Designing an antibody against a TusA family sulfurtransferase

The target is a TusA family sulfurtransferase from Bacilli. The binding site spans two helices and the loops leading into them.

Target sequence: MSVDKVLDVKGLACPMIVKTKKAMDELEPGQVLEIYATDKGAKNDLTAWAKSSGHELLKHEEENGVLKS

Starting antibody Fv, heavy-chain and light-chain variable domains: VH: QVQLVQSGAEVKKPGASVKVSCRASGYLFELDSISWVRQAPGQGLEWMGWIFPTVDVTDYSQKLQGRVTMTTDTSTNTVYMELRTLQSDDTAVYYCARIEYSDNPTDDSKLTWVWGQGTTVTVSS VL: DVVMTQSPLSLPVTLGQPASISCRSSQSLVRYYGNNLLNWFQQGPGQSPRRLIYKASNRDSGVPDRFSGSGSGTDFTLKISRVEAEDVGVYYCMQGISIRHTFGGGTKVEIK

Computed backbone of the complex, before any changes:
């Protein structure tokens, strides 16, 4: 899988969403962002945000998630 | 020092909407949020949602999703919380709170909470 | 959502005696770097809330040292070593681990 941008937000909660939105805004449609996020609930939070914002969550593992815009 | 000033008390009928304002007197940075918390008479605090005004990112509590909207007027440094389809159990004091977040995951000493004075909303027929 | 459960709901305390308030979460509140994202708030009668404790055990600015927080993971405690008249009010725990914050139900501290 080709990754166009990497974002490290380990240890963040609400700022994770702000930084993810900003990183996705810099990408063209079809480009892929890999996110490193490990806080409790990050999987659920990232999944919900991707769905509500129109992004596709491709993978979510313990320490990373992969979004496609 | 940042202060938050909320709009005045409101009396509404069931089915109406209310829009409460929260004006910040200081600069809001990218990681400053305005959160809304309400408290029904004699009850506990209930988190409603937050907005990061400078980047226009929001999230709402599951209970209120679909009925609440938070928006920003950057020209006046004001955040609005609108709650629609009001019922009697929406009677509460509505607080806004500014939370300054750190983008350093180990530097929590810079997270601050500043509360507005509260806005009483009464829903009655 | 993360469920926060406080006990007791009401805590009458003799002036000068200690008080202890429990908060339990439905999920671990530990951040990746080990901090526990548990806050304690105090709300006096007719007042806006104010934060007492952040990261489970750190006192906020201006908070007297008779207030202390402890706990880790899912079990947390707020202690007041010697209750003073000004300590009456309702105390709330709140988790910050999820982007959707939740409060405990509150504990009313009153002088008996």
């Amino acid at each position: 899988m080709s990754v166009d941008k990497v974002l490290d937000v380990k240890g963040l909660a609400c700022p994770m969403i702000v930084k993810t939105k900003k990183a996705m805004d810099e990408l063209e449609p079809g480009q892929v962002l890999e996110i490193y996020a490990t806080d409790k609930g990050a999987k659920n939070d990232l999944t919900a945000w991707a769905k509500s914002s129109g992004h596709e969550l491709l993978k979510h593992e313990e320490e990373n998630g992969v979004l496609k815009s | 020092q940042v202060q938050l000033v909320q709009s005045g008390a409101e009396v509404k009928k069931p089915g109406a909407s209310v829009k409460v304002s929260c004006r910040a007197s200081g600069y809001l940075f990218e990681l400053d949020s305005i959160s809304w918390v309400r408290q029904a008479p004699g009850q506990g605090l209930e988190w409603m949602g937050w907005i990061f005004p400078t980047v226009d990112v929001t999230d709402y509590s599951q209970k209120l999703q679909g009925r609440v909207t938070m928006t920003t007027d950057t020209s006046t440094n004001t955040v609005y919380m609108e709650l629609r389809t009001l019922q009697s159990d929406d009677t509460a004091v509505y607080y806004c709170a500014r939370i300054e977040y750190s983008d350093n995951p180990t530097d929590d000493s810079k997270l601050t909470w500043v509360w507005g004075q509260g806005t009483t909303v009464t829903v009655s027929s | 959502d993360v469920v926060m459960t406080q006990s007791p709901l009401s805590l009458p305390v003799t002036l000068g005696q200690p008080a202890s308030i429990s908060c339990r979460s439905s999920q671990s509140l530990v951040r990746y770097y080990g901090n526990n994202l548990l806050n304690w708030f105090q709300q006096g009668p007719g007042q806006s809330p104010r934060r007492l404790i952040y990261k489970a055990s750190n006192r906020d600015s201006g908070v007297p040292d008779r207030f202390s927080g402890s706990g880790s993971g899912t079990d947390f405690t707020l202690k007041i070593s010697r209750v003073e008249a000004e300590d009456v009010g309702v105390y709330y725990c709140m988790q910050g681990i999820s982007i959707r914050h939740t409060f405990g139900g509150g504990t009313k501290v009153e002088i008996k």

On the target, the loop around Gly11 runs into a helix carrying Cys14, Pro15, Ile17 and Val18, while the loop around Asp39 runs into a helix carrying Gly41, Asp45 and Trp49. Numbering is sequential along each chain and follows no antibody scheme.

Every structure and outcome here is computed, and none has been checked by experiment. Each candidate is built from and compared with the baseline, the best design so far, and its substitutions carry forward only if it ranks better.

1. Changing light-chain glycine 96 to aspartate and isoleucine 97 to tyrosine gives a predicted gain and a new baseline. Both old residues only graze target Ala13. Tyr97 rests against target Gly41, where the lack of a side chain leaves room for a ring, while Asp96 makes no lasting contact. The tyrosine looks the likelier contributor, but neither substitution is tested alone, and contacts also shift elsewhere.

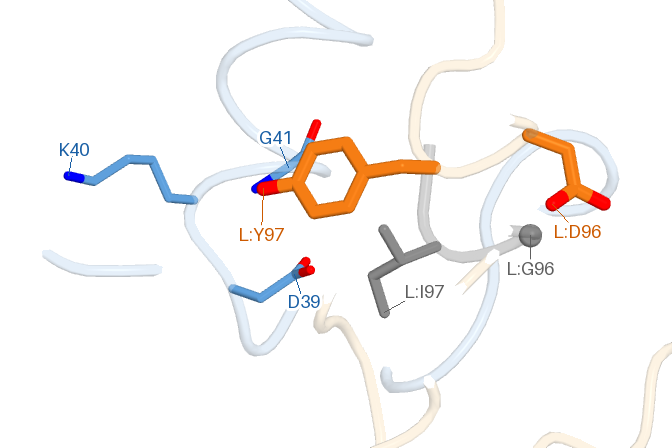
Light-chain isoleucine 97 to tyrosine and glycine 96 to aspartate, with old side chains in gray, new ones in orange and target Asp39, Lys40 and Gly41 in blue. In every panel, a dashed line is a polar contact in that particular model; the discussion ignores those that don't recur across predictions.

2. Heavy-chain aspartate 59 to asparagine ranks worse. The aspartate lies against target Trp49 and hydrogen-bonds to target Ser52, and the asparagine holds neither. Since the two are similar in size, the carboxylate probably matters here.

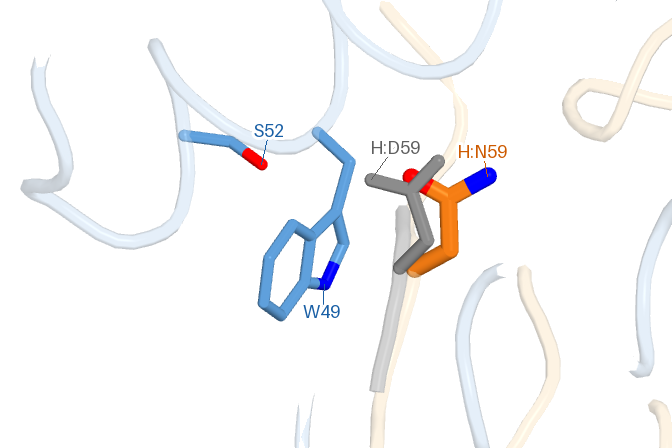
Heavy-chain aspartate 59 to asparagine, beside target Trp49 and Ser52.

3. Light-chain tyrosine 32 to serine, with light-chain serine 98 to tyrosine, leaves the ranking about the same. Ser32 trades the ring's broad packing across both target loops for hydrogen bonds to Thr38 and Asp39, while Tyr98 settles against target Gly41 and Asp45. Gains and losses may cancel, and neither substitution is kept.

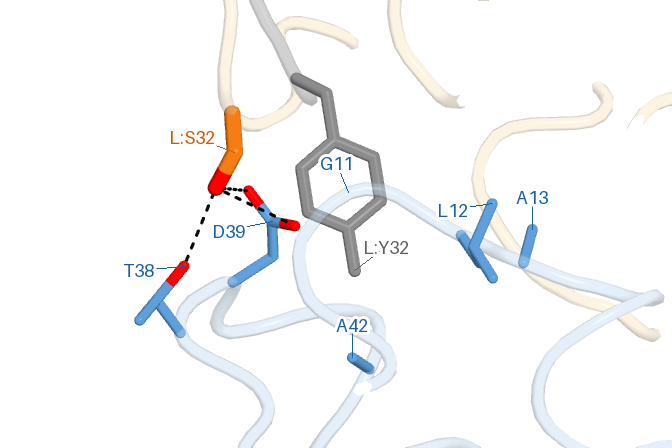
Light-chain tyrosine 32 to serine, near target Gly11, Leu12, Thr38 and Asp39.

4. Taking heavy-chain aspartate 56 to asparagine and aspartate 59 to proline brings a large predicted loss. In the baseline, Asp56 only brushes target Lys21, while Asp59 engages target Trp49 and Ser52. The candidate cannot be placed reliably on the target, so its contacts are unknown. Proline removes the carboxylate and may distort the backbone, though its share of the loss is uncertain.

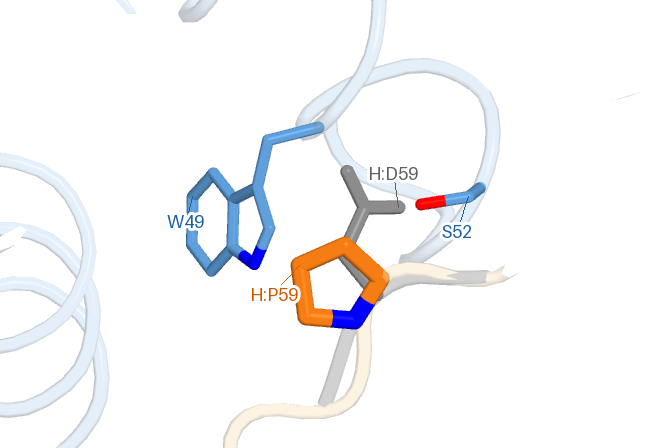
Heavy-chain aspartate 59 to proline, with target Trp49 and Ser52.

5. With heavy-chain leucine 31 to valine and proline 105 to isoleucine, the candidate ranks far worse. The shorter Val31 loses leucine's hold on target Pro15 and Val18, and Ile105 keeps target Leu12 but gives up Gly11. Heavy-chain Trp50 and Phe52 also leave target Cys14, suggesting that the pair loosens the wider hydrophobic patch.

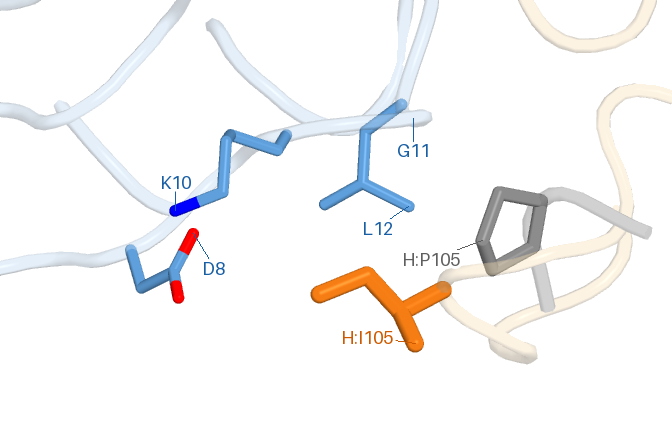
Heavy-chain proline 105 to isoleucine, near target Lys10, Gly11 and Leu12.

6. Light-chain tyrosine 32 to glutamate ranks better and joins the baseline. Tyrosine hydrogen-bonds to the target backbone at Leu12, whereas glutamate does so at Gly11, Thr38 and Asp39 and also lies against Lys10. A carboxylate is a good partner for backbone NH groups, and bridging the two loops this way seems to outweigh repulsion from target Asp39.

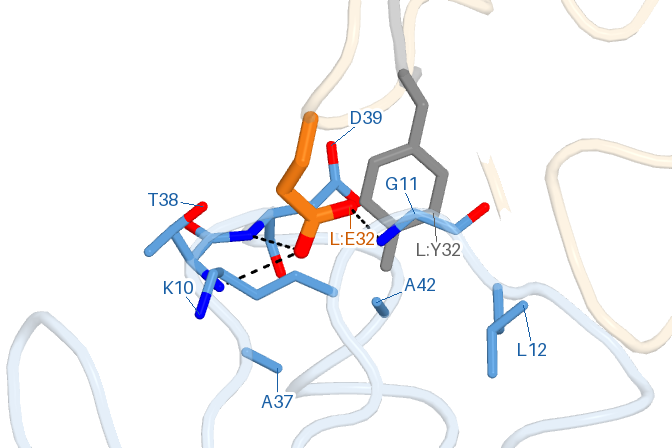
Light-chain tyrosine 32 to glutamate, among target Lys10, Gly11, Thr38 and Asp39.

7. Switching light-chain serine 98 to arginine yields a predicted gain, and the baseline takes it on. Serine scarcely reaches target Asp45. Arginine lies along that residue, forms a salt bridge with it and hydrogen-bonds to the backbone of target Gly41. Tyrosine covers the same spot in candidate 3 without these polar links, so they are the likely benefit.

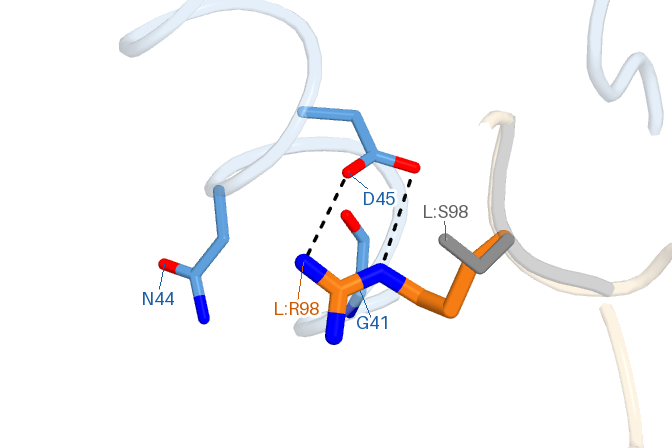
Light-chain serine 98 to arginine, beside target Gly41, Asn44 and Asp45.

8. Light-chain arginine 31 to asparagine and glutamate 32 to tyrosine together rank worse. Asn31 contacts target Gly11 but lacks arginine's salt bridge to target Asp39. Tyr32 bonds to Asp39 through its own backbone, without glutamate's bridge between the loops. Either loss could contribute.

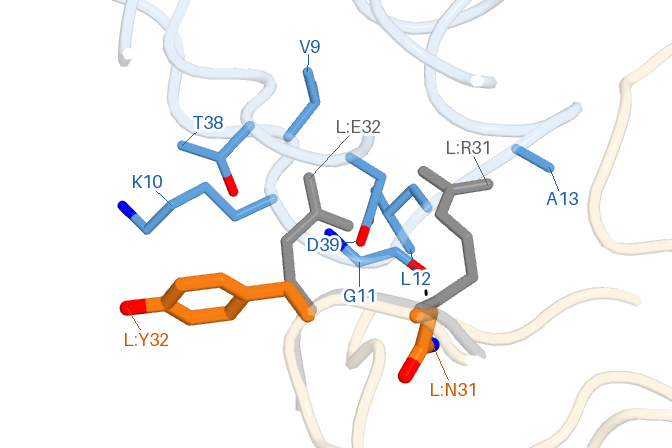
Light-chain arginine 31 to asparagine and glutamate 32 to tyrosine, near target Lys10, Gly11, Leu12 and Asp39.

9. Light-chain isoleucine 99 to leucine makes little difference to the ranking, so isoleucine stays. Both sit against target Cys14, Ile17 and Asp45, and both bond to Asp45 through their backbone. This spot appears to accept either hydrophobic shape.

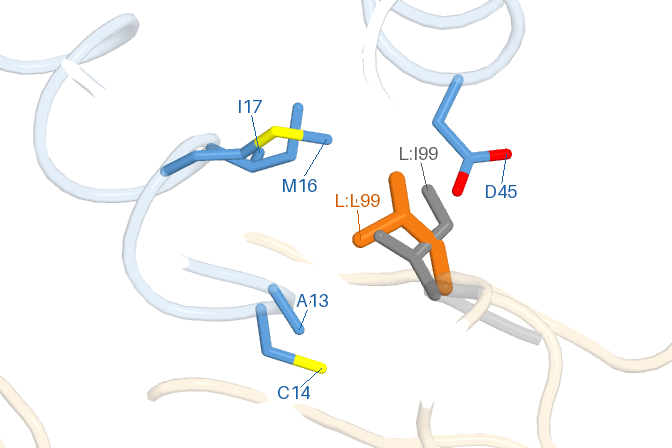
Light-chain isoleucine 99 to leucine, with target Cys14, Ile17 and Asp45.

10. On its own, light-chain glutamate 32 to tyrosine is a predicted loss. The ring still touches target Lys10 and Thr38, but glutamate's hydrogen bonds to the target backbone disappear, and light-chain Tyr33 slips off target Lys10 and Gly11. This reversal therefore costs something even with light-chain Arg31 intact.

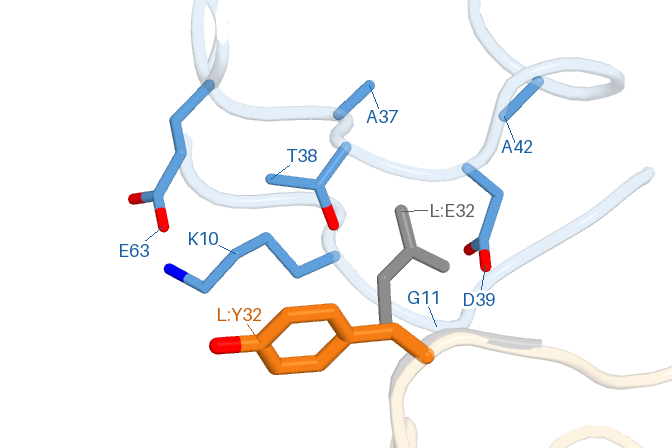
Light-chain glutamate 32 to tyrosine, beside target Lys10, Gly11, Thr38 and Asp39.

11. Changing light-chain glutamate 32 to tryptophan ranks far worse. Of glutamate's contacts, only packing against target Thr38 survives, and light-chain Tyr33 again leaves its loop. The bulky indole presumably fits poorly here and cannot accept hydrogen bonds as a carboxylate does.

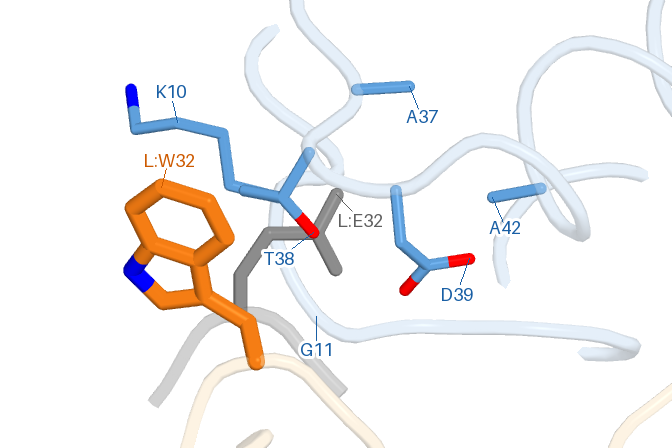
Light-chain glutamate 32 to tryptophan, near target Lys10, Gly11, Thr38 and Asp39.

12. Heavy-chain valine 55 to alanine plus asparagine 104 to tyrosine comes out about level, and the baseline stands. Alanine still reaches target Val18, and tyrosine, like asparagine, only skims target Leu12. Side-chain size seems to matter little for this pair.

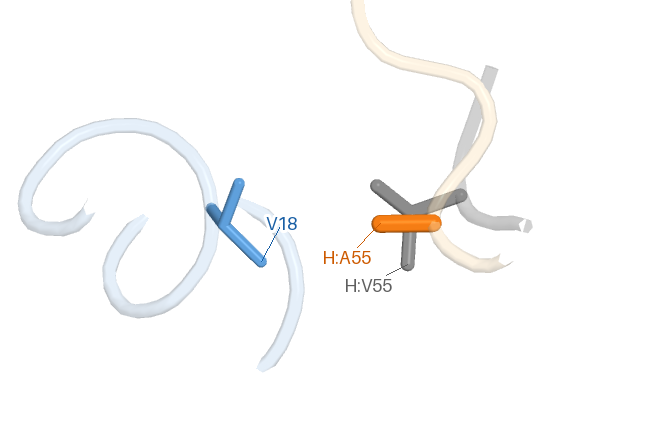
Heavy-chain valine 55 to alanine, next to target Val18.

13. Combining heavy-chain proline 105 to threonine with light-chain tyrosine 97 to glutamine produces a large predicted loss. Thr105 keeps target Leu12 but exchanges Gly11 for Lys10. Gln97 forfeits tyrosine's packing and hydrogen bonds at target Asp39 and Gly41, and light-chain Glu32 loses part of its network. The damage cannot be assigned to just one substitution.

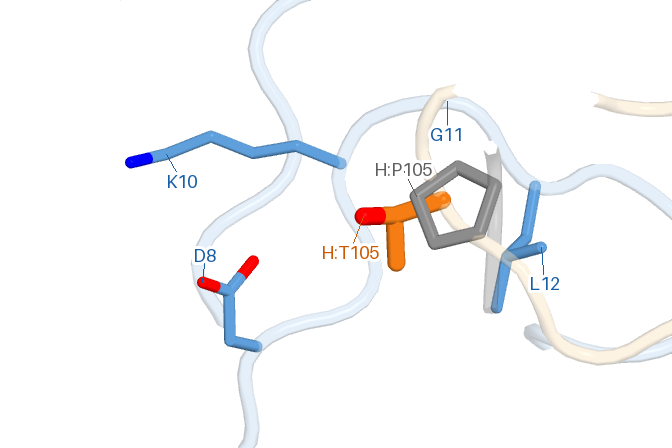
Heavy-chain proline 105 to threonine, with target Lys10, Gly11 and Leu12.

14. Light-chain tyrosine 33 to proline ranks far worse. Tyrosine covers target Lys10 and Gly11, whereas proline finds no stable partner. Light-chain Arg31 and Glu32 also lose hydrogen bonds to the target backbone, so proline may be reshaping this antibody loop as well as removing a ring.

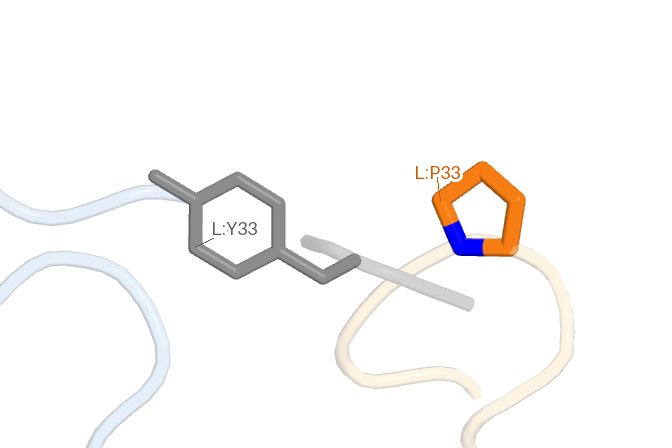
Light-chain tyrosine 33 to proline, with the old binder laid onto the new pose.

15. For light-chain isoleucine 99 to glutamate, the predicted loss is large. Glutamate drops the contact with target Cys14 and the backbone hydrogen bond to target Asp45, and brings its negative charge close to that aspartate. Heavy-chain Leu31 also comes off target Pro15 and Val18. Repulsion and a charge in a hydrophobic spot plausibly unsettle both chains.

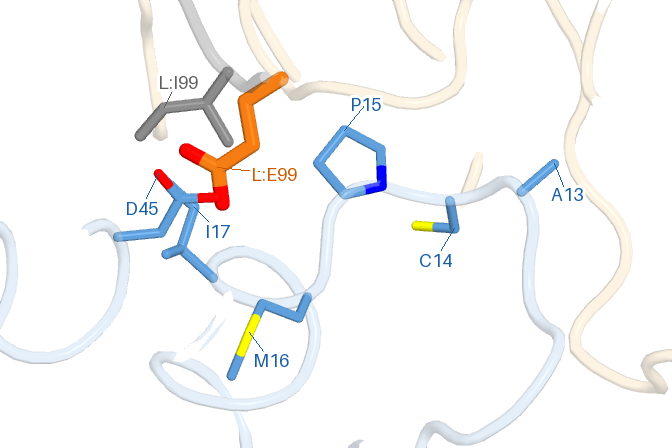
Light-chain isoleucine 99 to glutamate, among target Cys14, Ile17 and Asp45.

16. Heavy-chain aspartate 103 to asparagine with light-chain arginine 31 to serine ranks far worse. No trustworthy arrangement of the complex emerges. In the baseline, Asp103 has only glancing contact with target Leu12 and Lys19, while Arg31 links the Leu12 backbone to Asp39. Losing arginine is the likelier cause, though it is not isolated.

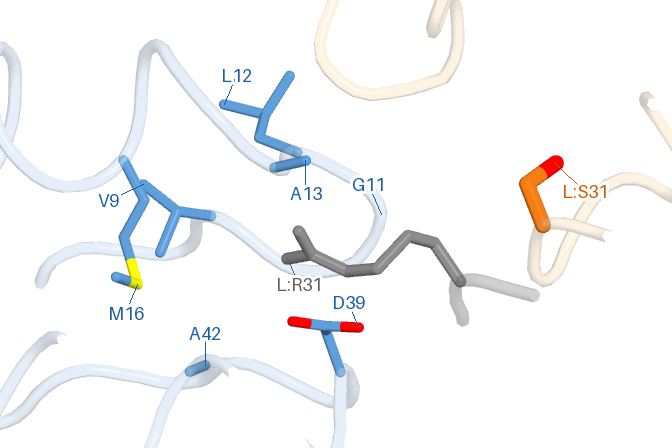
Light-chain arginine 31 to serine, near target Gly11, Leu12 and Asp39.

The best design overall is candidate 7, which ranks far better than the start and has a confidently predicted interface. Its substitutions are all light-chain: tyrosine 32 to glutamate, glycine 96 to aspartate, isoleucine 97 to tyrosine and serine 98 to arginine.

Final sequence: VH: QVQLVQSGAEVKKPGASVKVSCRASGYLFELDSISWVRQAPGQGLEWMGWIFPTVDVTDYSQKLQGRVTMTTDTSTNTVYMELRTLQSDDTAVYYCARIEYSDNPTDDSKLTWVWGQGTTVTVSS VL: DVVMTQSPLSLPVTLGQPASISCRSSQSLVREYGNNLLNWFQQGPGQSPRRLIYKASNRDSGVPDRFSGSGSGTDFTLKISRVEAEDVGVYYCMQDYRIRHTFGGGTKVEIK

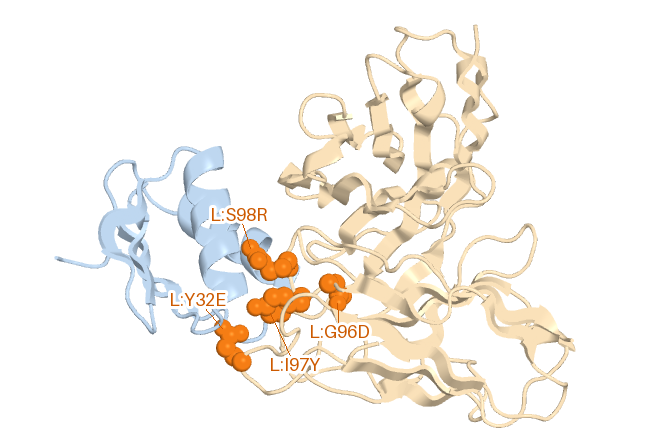
The final complex, with the target in pale blue, the binder in pale orange and side chains that differ from the start as orange spheres.

The predictions favor a binder that covers the target's Cys14 to Val18 patch with hydrophobic and aromatic side chains: heavy-chain Leu31, Trp50, Phe52 and Tyr101, plus isoleucine or leucine at light-chain 99. Heavy-chain Pro105 and light-chain Tyr33 cover the adjoining Gly11 loop.

Around the target's loops and Asp45, they favor well-placed polar groups from the light chain. Glu32 engages the backbone of both loops, Tyr97 packs and hydrogen-bonds at target Asp39 and Gly41, and Arg31 and Arg98 pair with target Asp39 and Asp45, respectively.

They disfavor tyrosine or tryptophan at light-chain 32, proline at light-chain 33, a negative charge at light-chain 99 and asparagine in place of heavy-chain Asp59. Replacing heavy-chain Leu31 or Pro105, or light-chain Arg31 or Tyr97, also looks risky, although that evidence comes only from paired substitutions.